Student: How does a nanobody grip a site that mixes oily helix side chains, acidic loops and a strand whose backbone wants hydrogen bonds? The target is an Activator of Hsp90 ATPase 1 family protein from Microcella, possibly just one domain of it.

Target: MGPQSSLTDMTDVSPSGFRSVRDIAATPERVWEVLTTPSAFATWFGTDDASIDQRDTVMFELAGAEANGCSLTLSQTGGGLDADGYAQAAAGWAGFVDVIERLAAG

Starting nanobody: QVQLQESGGGLVQPGGSLRLSCAASGSGIPYGQVGWYRQAPGKQREPVAISKIGGILIYAEPVKGRFTISRDNAQNKVYLQMNSLKPEDTAVYYCWLLNPEDDEPSWGQGTQVTVSS

Predicted starting complex, target first:
């Protein structure tokens, strides 16, 4: 079997937001650490000054998965963009999640 | 040094709701990561929910869809709305704050939540 990180990945985009799911080969506890440690956050997000449209909320939800992995659900909602805008946002966030995944692996 | 004071804990029946509050002294909450951890008897302290500046929210699996974190930067407070409470939510809930300039987080003293018939 190839890497497990892409087998259940999916993204759903609408005029009101996007929702993506990524399986990460690290425990939920390790992923939580990467999301919340200031130096890790600065690495995957860039700066702490997040310029998210103030009408939108970005949400991470973590769950345990097989092989001590983590199912990471990421969404951005609020209607501040349109469907094309949310498709572009989803692509940009996929890049951030790629970095999160690499940091979580260690 | 920021001081954190939780309130709103108590005894509630399964299916009930509680709203926890955390008041911070000083200038911490508008600038930092703020949120809630909990510790049940005999277990390690575990994360519940974090609010980061810029509208980013992070939730742990056990509370997904039932708990909502919010912050009031003007009043230097953070809240946890806890709905559909279950016996397994019984724990001491701790407010947690980490400012970017600090090496370590600040913790409150905790507030007991007990979900029991």

Tutor: It has to cover the nonpolar surface without stranding polar groups. Every structure and outcome here is computed, and none is backed by experiment. Numbering is sequential along each chain, not an antibody scheme.

At the start, binder residues 55 to 61, largely CDR2, pair backbone to backbone with the target strand from Val58 to Leu62. Nearby binder side chains meet the target's Trp32, Leu35, Phe41 and Phe60.

Student: The first step is Ile50Arg/Gly54Trp/Ile58Phe. In CDR2, Ile50 rests on target Trp32, Gly54 grazes target Ile52, and Ile58 contacts target Trp32, Leu35 and Phe60. What happens?

Tutor: Computed binding drops sharply, and no reliable pose emerges. Added bulk or a charge beside nonpolar surface could be responsible, but the mutations cannot be separated.

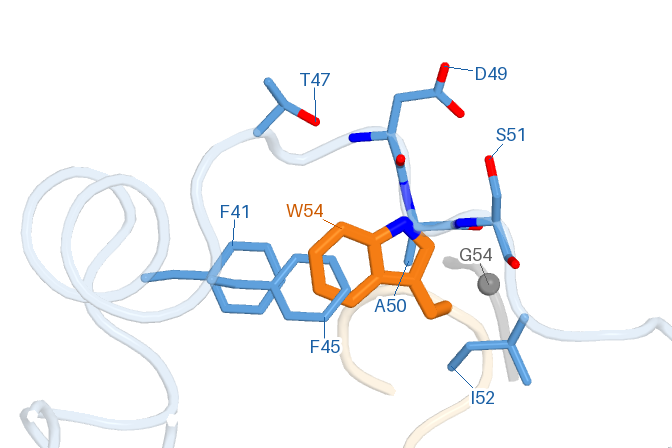
Gly54Trp is overlaid on the earlier pose near target Phe41, Phe45 and Ile52, with old side chains gray, new ones orange and target residues blue. In every panel, a dashed line is a polar contact in that particular model; a bond that most other predictions lack is treated as absent in the text.

Student: And Ile50Phe alone, at that Trp32 contact?

Tutor: It scores far below the starting design, again without a dependable pose. A rigid ring may suit this spot less well than isoleucine.

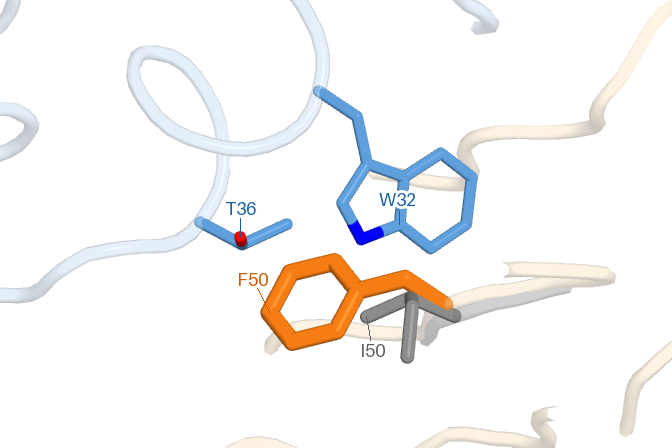
Ile50Phe is shown with target Trp32 and Thr36.

Student: What about Ile53Arg/Gly55Asn in CDR2? Ile53 has no stable contact, and Gly55 makes a backbone hydrogen bond with target Val58.

Tutor: The pair is predicted to strengthen binding and becomes the running best. Arg53 forms a salt bridge with target Asp49, while Asn55 keeps the strand bond and adds one to the backbone of target Asp56. Polar groups plausibly suit these acidic loops, though neither mutation can be credited alone.

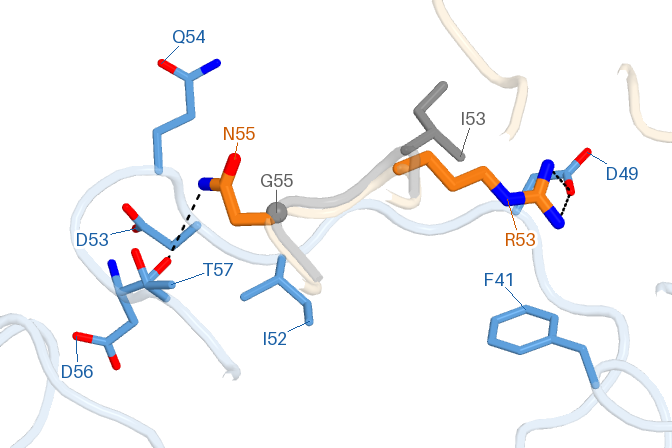
Ile53Arg and Gly55Asn are shown near target Asp49, Asp56 and Thr57.

Student: How does Ile58Val fare, shortening the side chain that meets target Trp32, Leu35 and Phe60?

Tutor: Computed binding goes down. Valine keeps Trp32 and Phe60 but loses Leu35, which may leave a gap in this design. Binder Arg53 also switches its salt bridge to target Asp48.

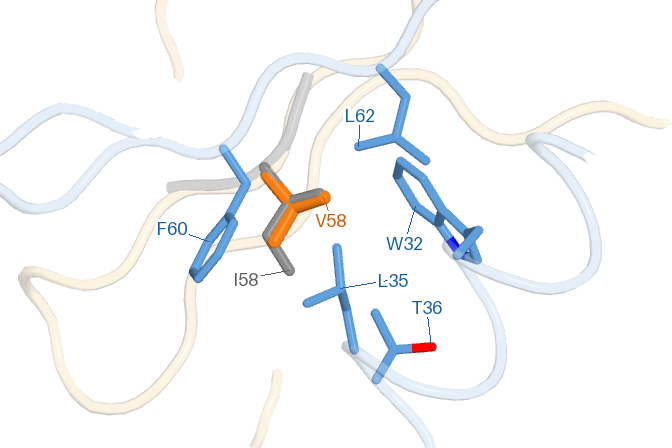
Ile58Val is shown with target Trp32, Leu35 and Phe60.

Student: And Leu98Arg in CDR3, where leucine leans on target Pro38?

Tutor: It is predicted to weaken binding. Arginine still touches Pro38 but finds no polar partner here, and binder Arg53 loses its bridge to target Asp49. The new charge may bring a cost with no return.

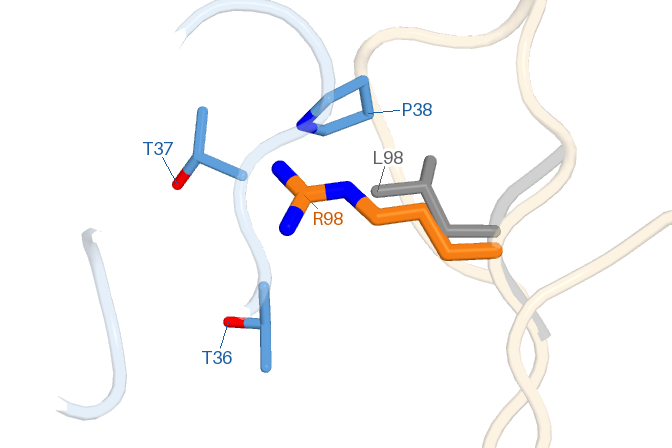
Leu98Arg is shown with target Thr36, Thr37 and Pro38.

Student: What does Pro100Val do? This CDR3 proline has no lasting hold on the target.

Tutor: It is predicted to be neutral and is not kept. Valine makes no lasting contact either. The Asp49 bridge disappears, as does a hydrogen bond from binder Tyr37 to target Trp32, so neither seems essential.

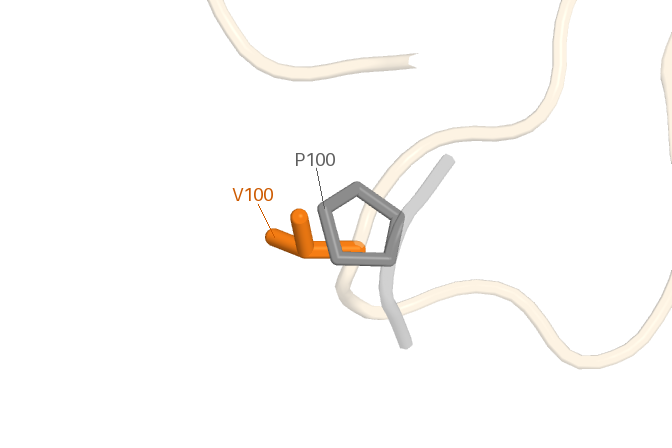
Pro100Val is shown with no target residue close enough to draw.

Student: Next is Lys52Ile, where the CDR2 lysine lies against target Phe41.

Tutor: It scores level with the running best, which stays. Isoleucine also lies against Phe41, suggesting that the lysine contributes through its carbon chain more than its charge.

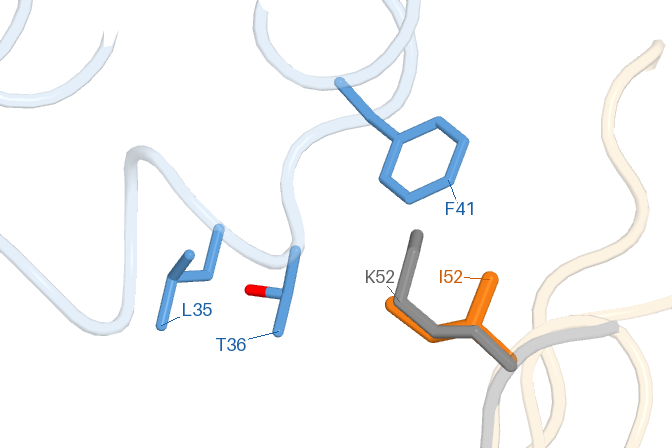
Lys52Ile is shown with target Leu35, Thr36 and Phe41.

Student: And Lys52Leu, at the same Phe41 contact?

Tutor: Computed binding is essentially unchanged, so lysine remains. Leucine reaches target Thr36 as well as Phe41, but the extra contact brings no evident gain.

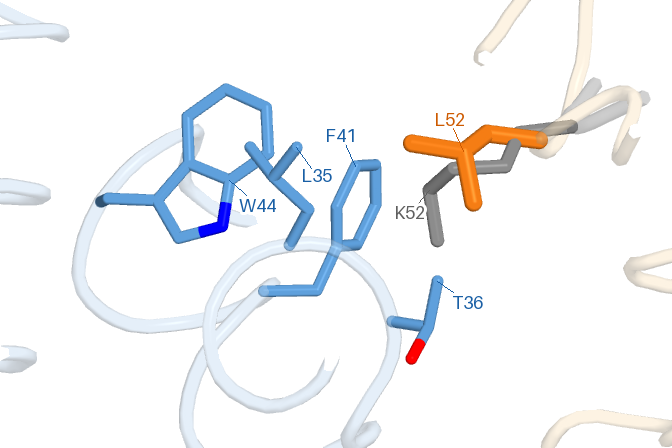
Lys52Leu is shown with target Thr36, Phe41 and Trp44.

Student: What about Ile58Trp, among target Trp32, Leu35 and Phe60?

Tutor: It is predicted to be strongly deleterious, leaving no trustworthy pose. The indole is probably too large for the space between helix and strand.

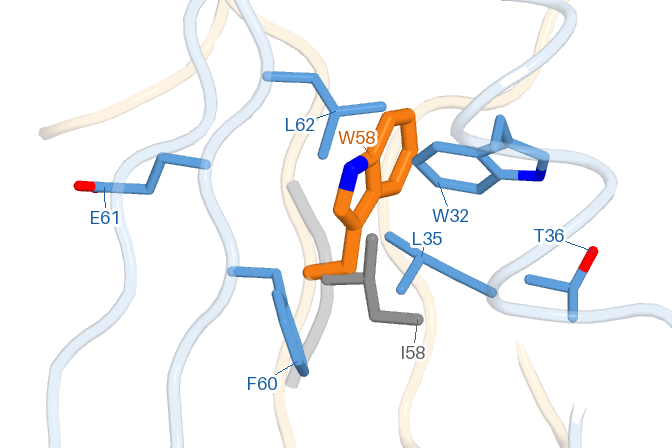
Ile58Trp is overlaid on the earlier pose beside target Trp32, Leu35 and Phe60.

Student: Consider Arg53Leu/Gly54Val/Ile58Val. Arg53 bridges to target Asp49, Gly54 has no regular partner, and Ile58 has its usual nonpolar neighbours.

Tutor: This scores far below the running best. Leu53 only brushes Asp49, Val54 finds no steady partner, and binder Val58 again misses target Leu35. Replacing glycine may also strain the loop, but the blame cannot be apportioned.

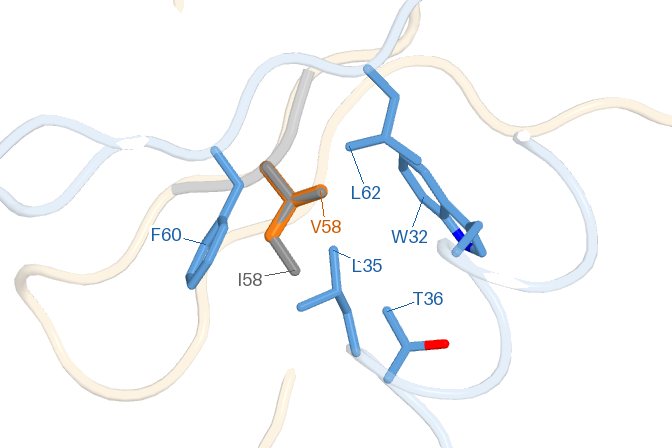
Ile58Val, one of this step's mutations, is shown with target Trp32, Leu35 and Phe60.

Student: And Lys52Ile/Ile58Val/Leu98Arg? The old residues touch, in order, target Phe41, the Trp32, Leu35 and Phe60 cluster, and Pro38.

Tutor: Computed binding goes up, and all three mutations enter the running best, although singly they are neutral or deleterious. Binder Ile52 now reaches target Leu35 and Phe60 as well as Phe41, and binder Val58 retains Leu35. Arg98 hydrogen bonds to target Thr37 and the backbone of Thr36. The Asp49 bridge is lost. Perhaps the two branched side chains together let the helix settle where arginine can find partners.

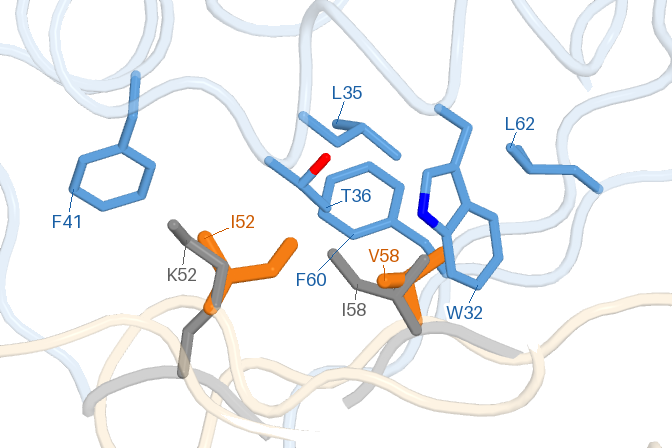
Lys52Ile and Ile58Val are shown with target Trp32, Leu35, Phe41 and Phe60.

Student: What about Gln33Met in CDR1? Glutamine hydrogen bonds to the backbone of target Leu35 and touches Thr36 and Pro38.

Tutor: It is predicted to be beneficial and is carried forward. Methionine gives up the hydrogen bond but spreads over target Thr36, Thr37, Pro38 and Phe41, and binder Arg98 gains a salt bridge with target Glu33. A flexible nonpolar chain seems to fit this surface better than an amide.

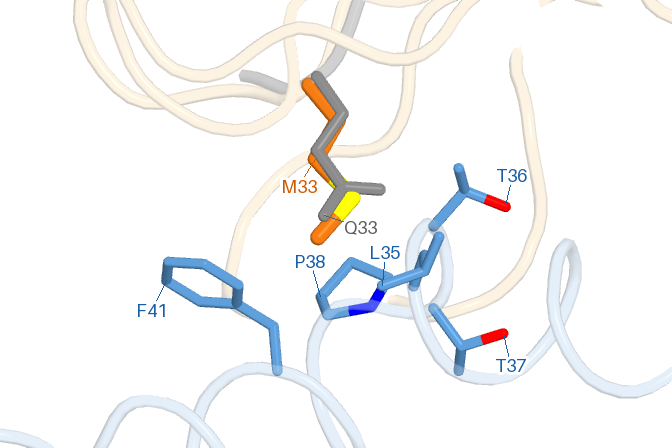
Gln33Met is shown with target Thr36, Thr37, Pro38 and Phe41.

Student: How about Pro30Ser/Asp102Thr? Pro30 in CDR1 makes no steady contact, and Asp102 in CDR3 skims target Pro38.

Tutor: The pair is predicted to be neutral and is left behind. Neither new residue engages the target consistently, which probably explains it, although binder Asp103 picks up contact with target Pro38 and Ser39.

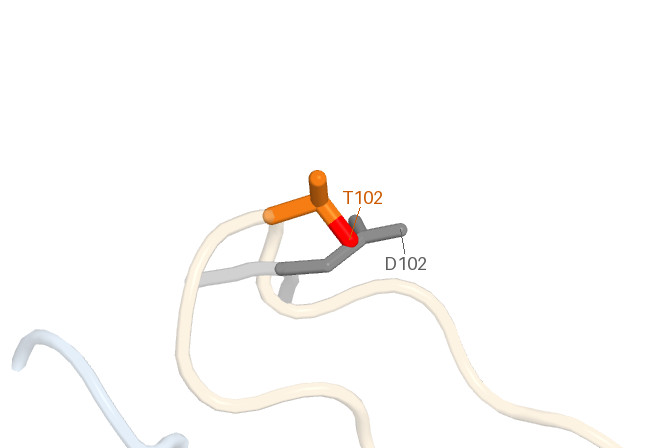
Asp102Thr is shown with no target residue within drawing range.

Student: Now Asn55Leu/Tyr59Met/Asp103Arg. Asn55 touches target Ile52 and bonds to the backbone of Asp53, Asp56 and Val58. Tyr59 lies on target Met59 and pairs with the Phe60 backbone. Asp103 touches target Thr37 and hydrogen bonds to Ser39.

Tutor: The combination is predicted to weaken binding. Binder Met59 preserves the strand pairing, but Leu55 keeps only the contact with target Ile52, Arg103 disengages, and Arg98 loses target Glu33. These polar losses likely outweigh the return of the Asp49 bridge.

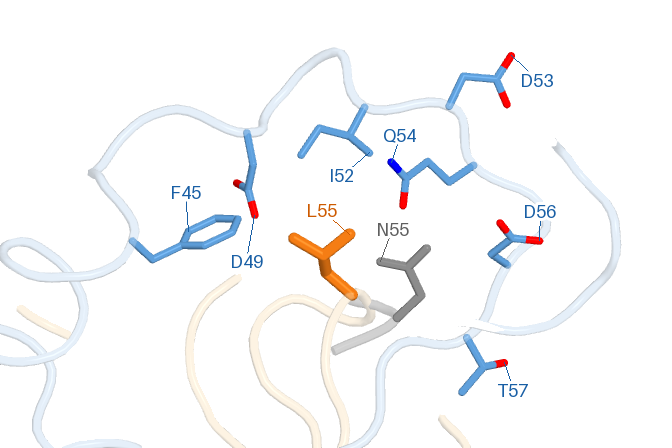
Asn55Leu is shown with target Ile52, Asp53 and Asp56.

Student: And Ile50Phe/Arg98Asn/Asn99Ser? Ile50 meets target Trp32 and Thr36. Arg98 bonds to target Glu33, Thr36 and Thr37 and lies on Pro38, which Asn99 only grazes.

Tutor: Computed binding falls steeply. Phe50 keeps the same neighbours and Ser99 still grazes Pro38, but Asn98 retains only Pro38, presumably being too short for arginine's bonds. Since Ile50Phe also scores poorly alone, position 98 need not explain the whole drop.

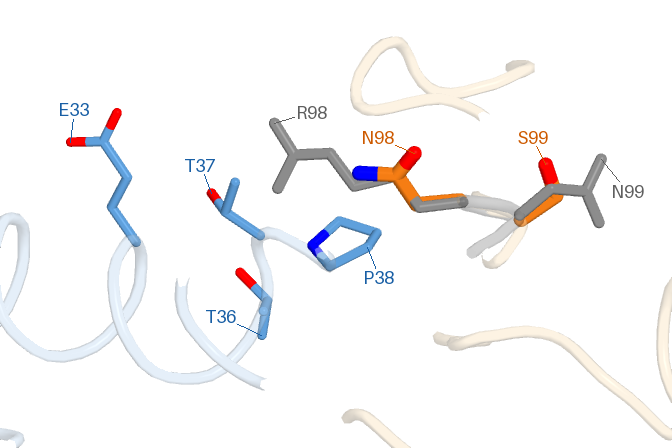
Arg98Asn and Asn99Ser are shown with target Glu33, Thr36, Thr37 and Pro38.

Student: What about Arg53Leu/Arg98Lys/Asp103Gly? Arg53 now rests on target Phe41, Arg98 has that same network, and Asp103 holds target Thr37 and Ser39.

Tutor: It scores below the running best. Leu53 covers target Phe41 and Phe45, but Lys98 keeps only Pro38 and Gly103 has no stable contact. Positive charge alone apparently does not reproduce the bonds of arginine's guanidinium, though the loss of Asp103 may matter too.

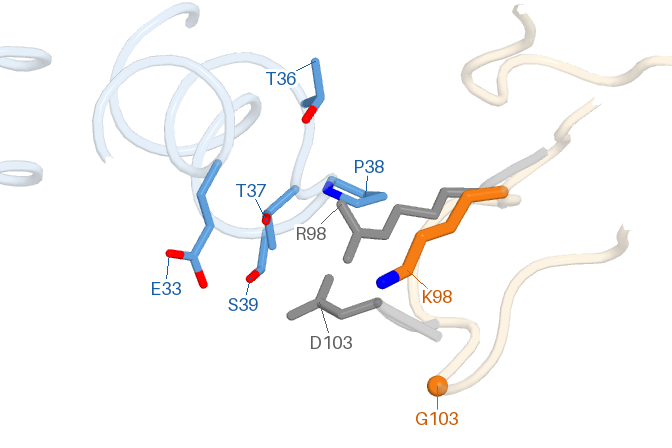
Arg98Lys and Asp103Gly are shown with target Glu33, Thr37, Pro38 and Ser39.

Student: Which design comes out best overall?

Tutor: The one carrying Gln33Met/Lys52Ile/Ile53Arg/Gly55Asn/Ile58Val/Leu98Arg. It scores far above the start, and its predicted interface is confident.

Final nanobody: QVQLQESGGGLVQPGGSLRLSCAASGSGIPYGMVGWYRQAPGKQREPVAISIRGNILVYAEPVKGRFTISRDNAQNKVYLQMNSLKPEDTAVYYCWLRNPEDDEPSWGQGTQVTVSS

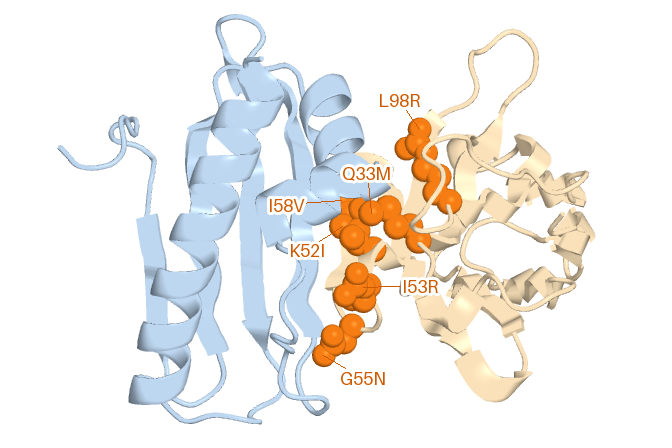
The final complex is shown with the target pale blue, the binder pale orange and side chains that differ from the start as orange spheres.

Student: So what does this target want from a binder?

Tutor: The predictions favor a CDR2 that pairs with the target strand at Val58 and Phe60, with aliphatic side chains alongside. Binder Ile50, Ile52 and Val58 cover target Trp32, Leu35 and Phe41, binder Ile56 reaches target Phe45, Phe60 and Trp93, and Met33 in CDR1 spans the target's Thr36 to Pro38 and Phe41.

Around this core they favor polar groups with partners: binder Asn55 at the backbone of target Asp53 and Asp56, Arg98 at target Glu33, Thr36 and Thr37, and Asp103 at target Ser39. The evidence for Asn55 and Asp103 comes only from combined mutations. Binder Arg53 stays, but its bridge to target Asp49 appears dispensable.

They disfavor aromatic rings at binder positions 50 and 58, and combinations that strip away those polar bonds, while the changes at 30, 100 and 102 offer little. Binder Val58 and Arg98 are favored only when introduced together with Ile52, so each side chain has to be judged with its neighbours.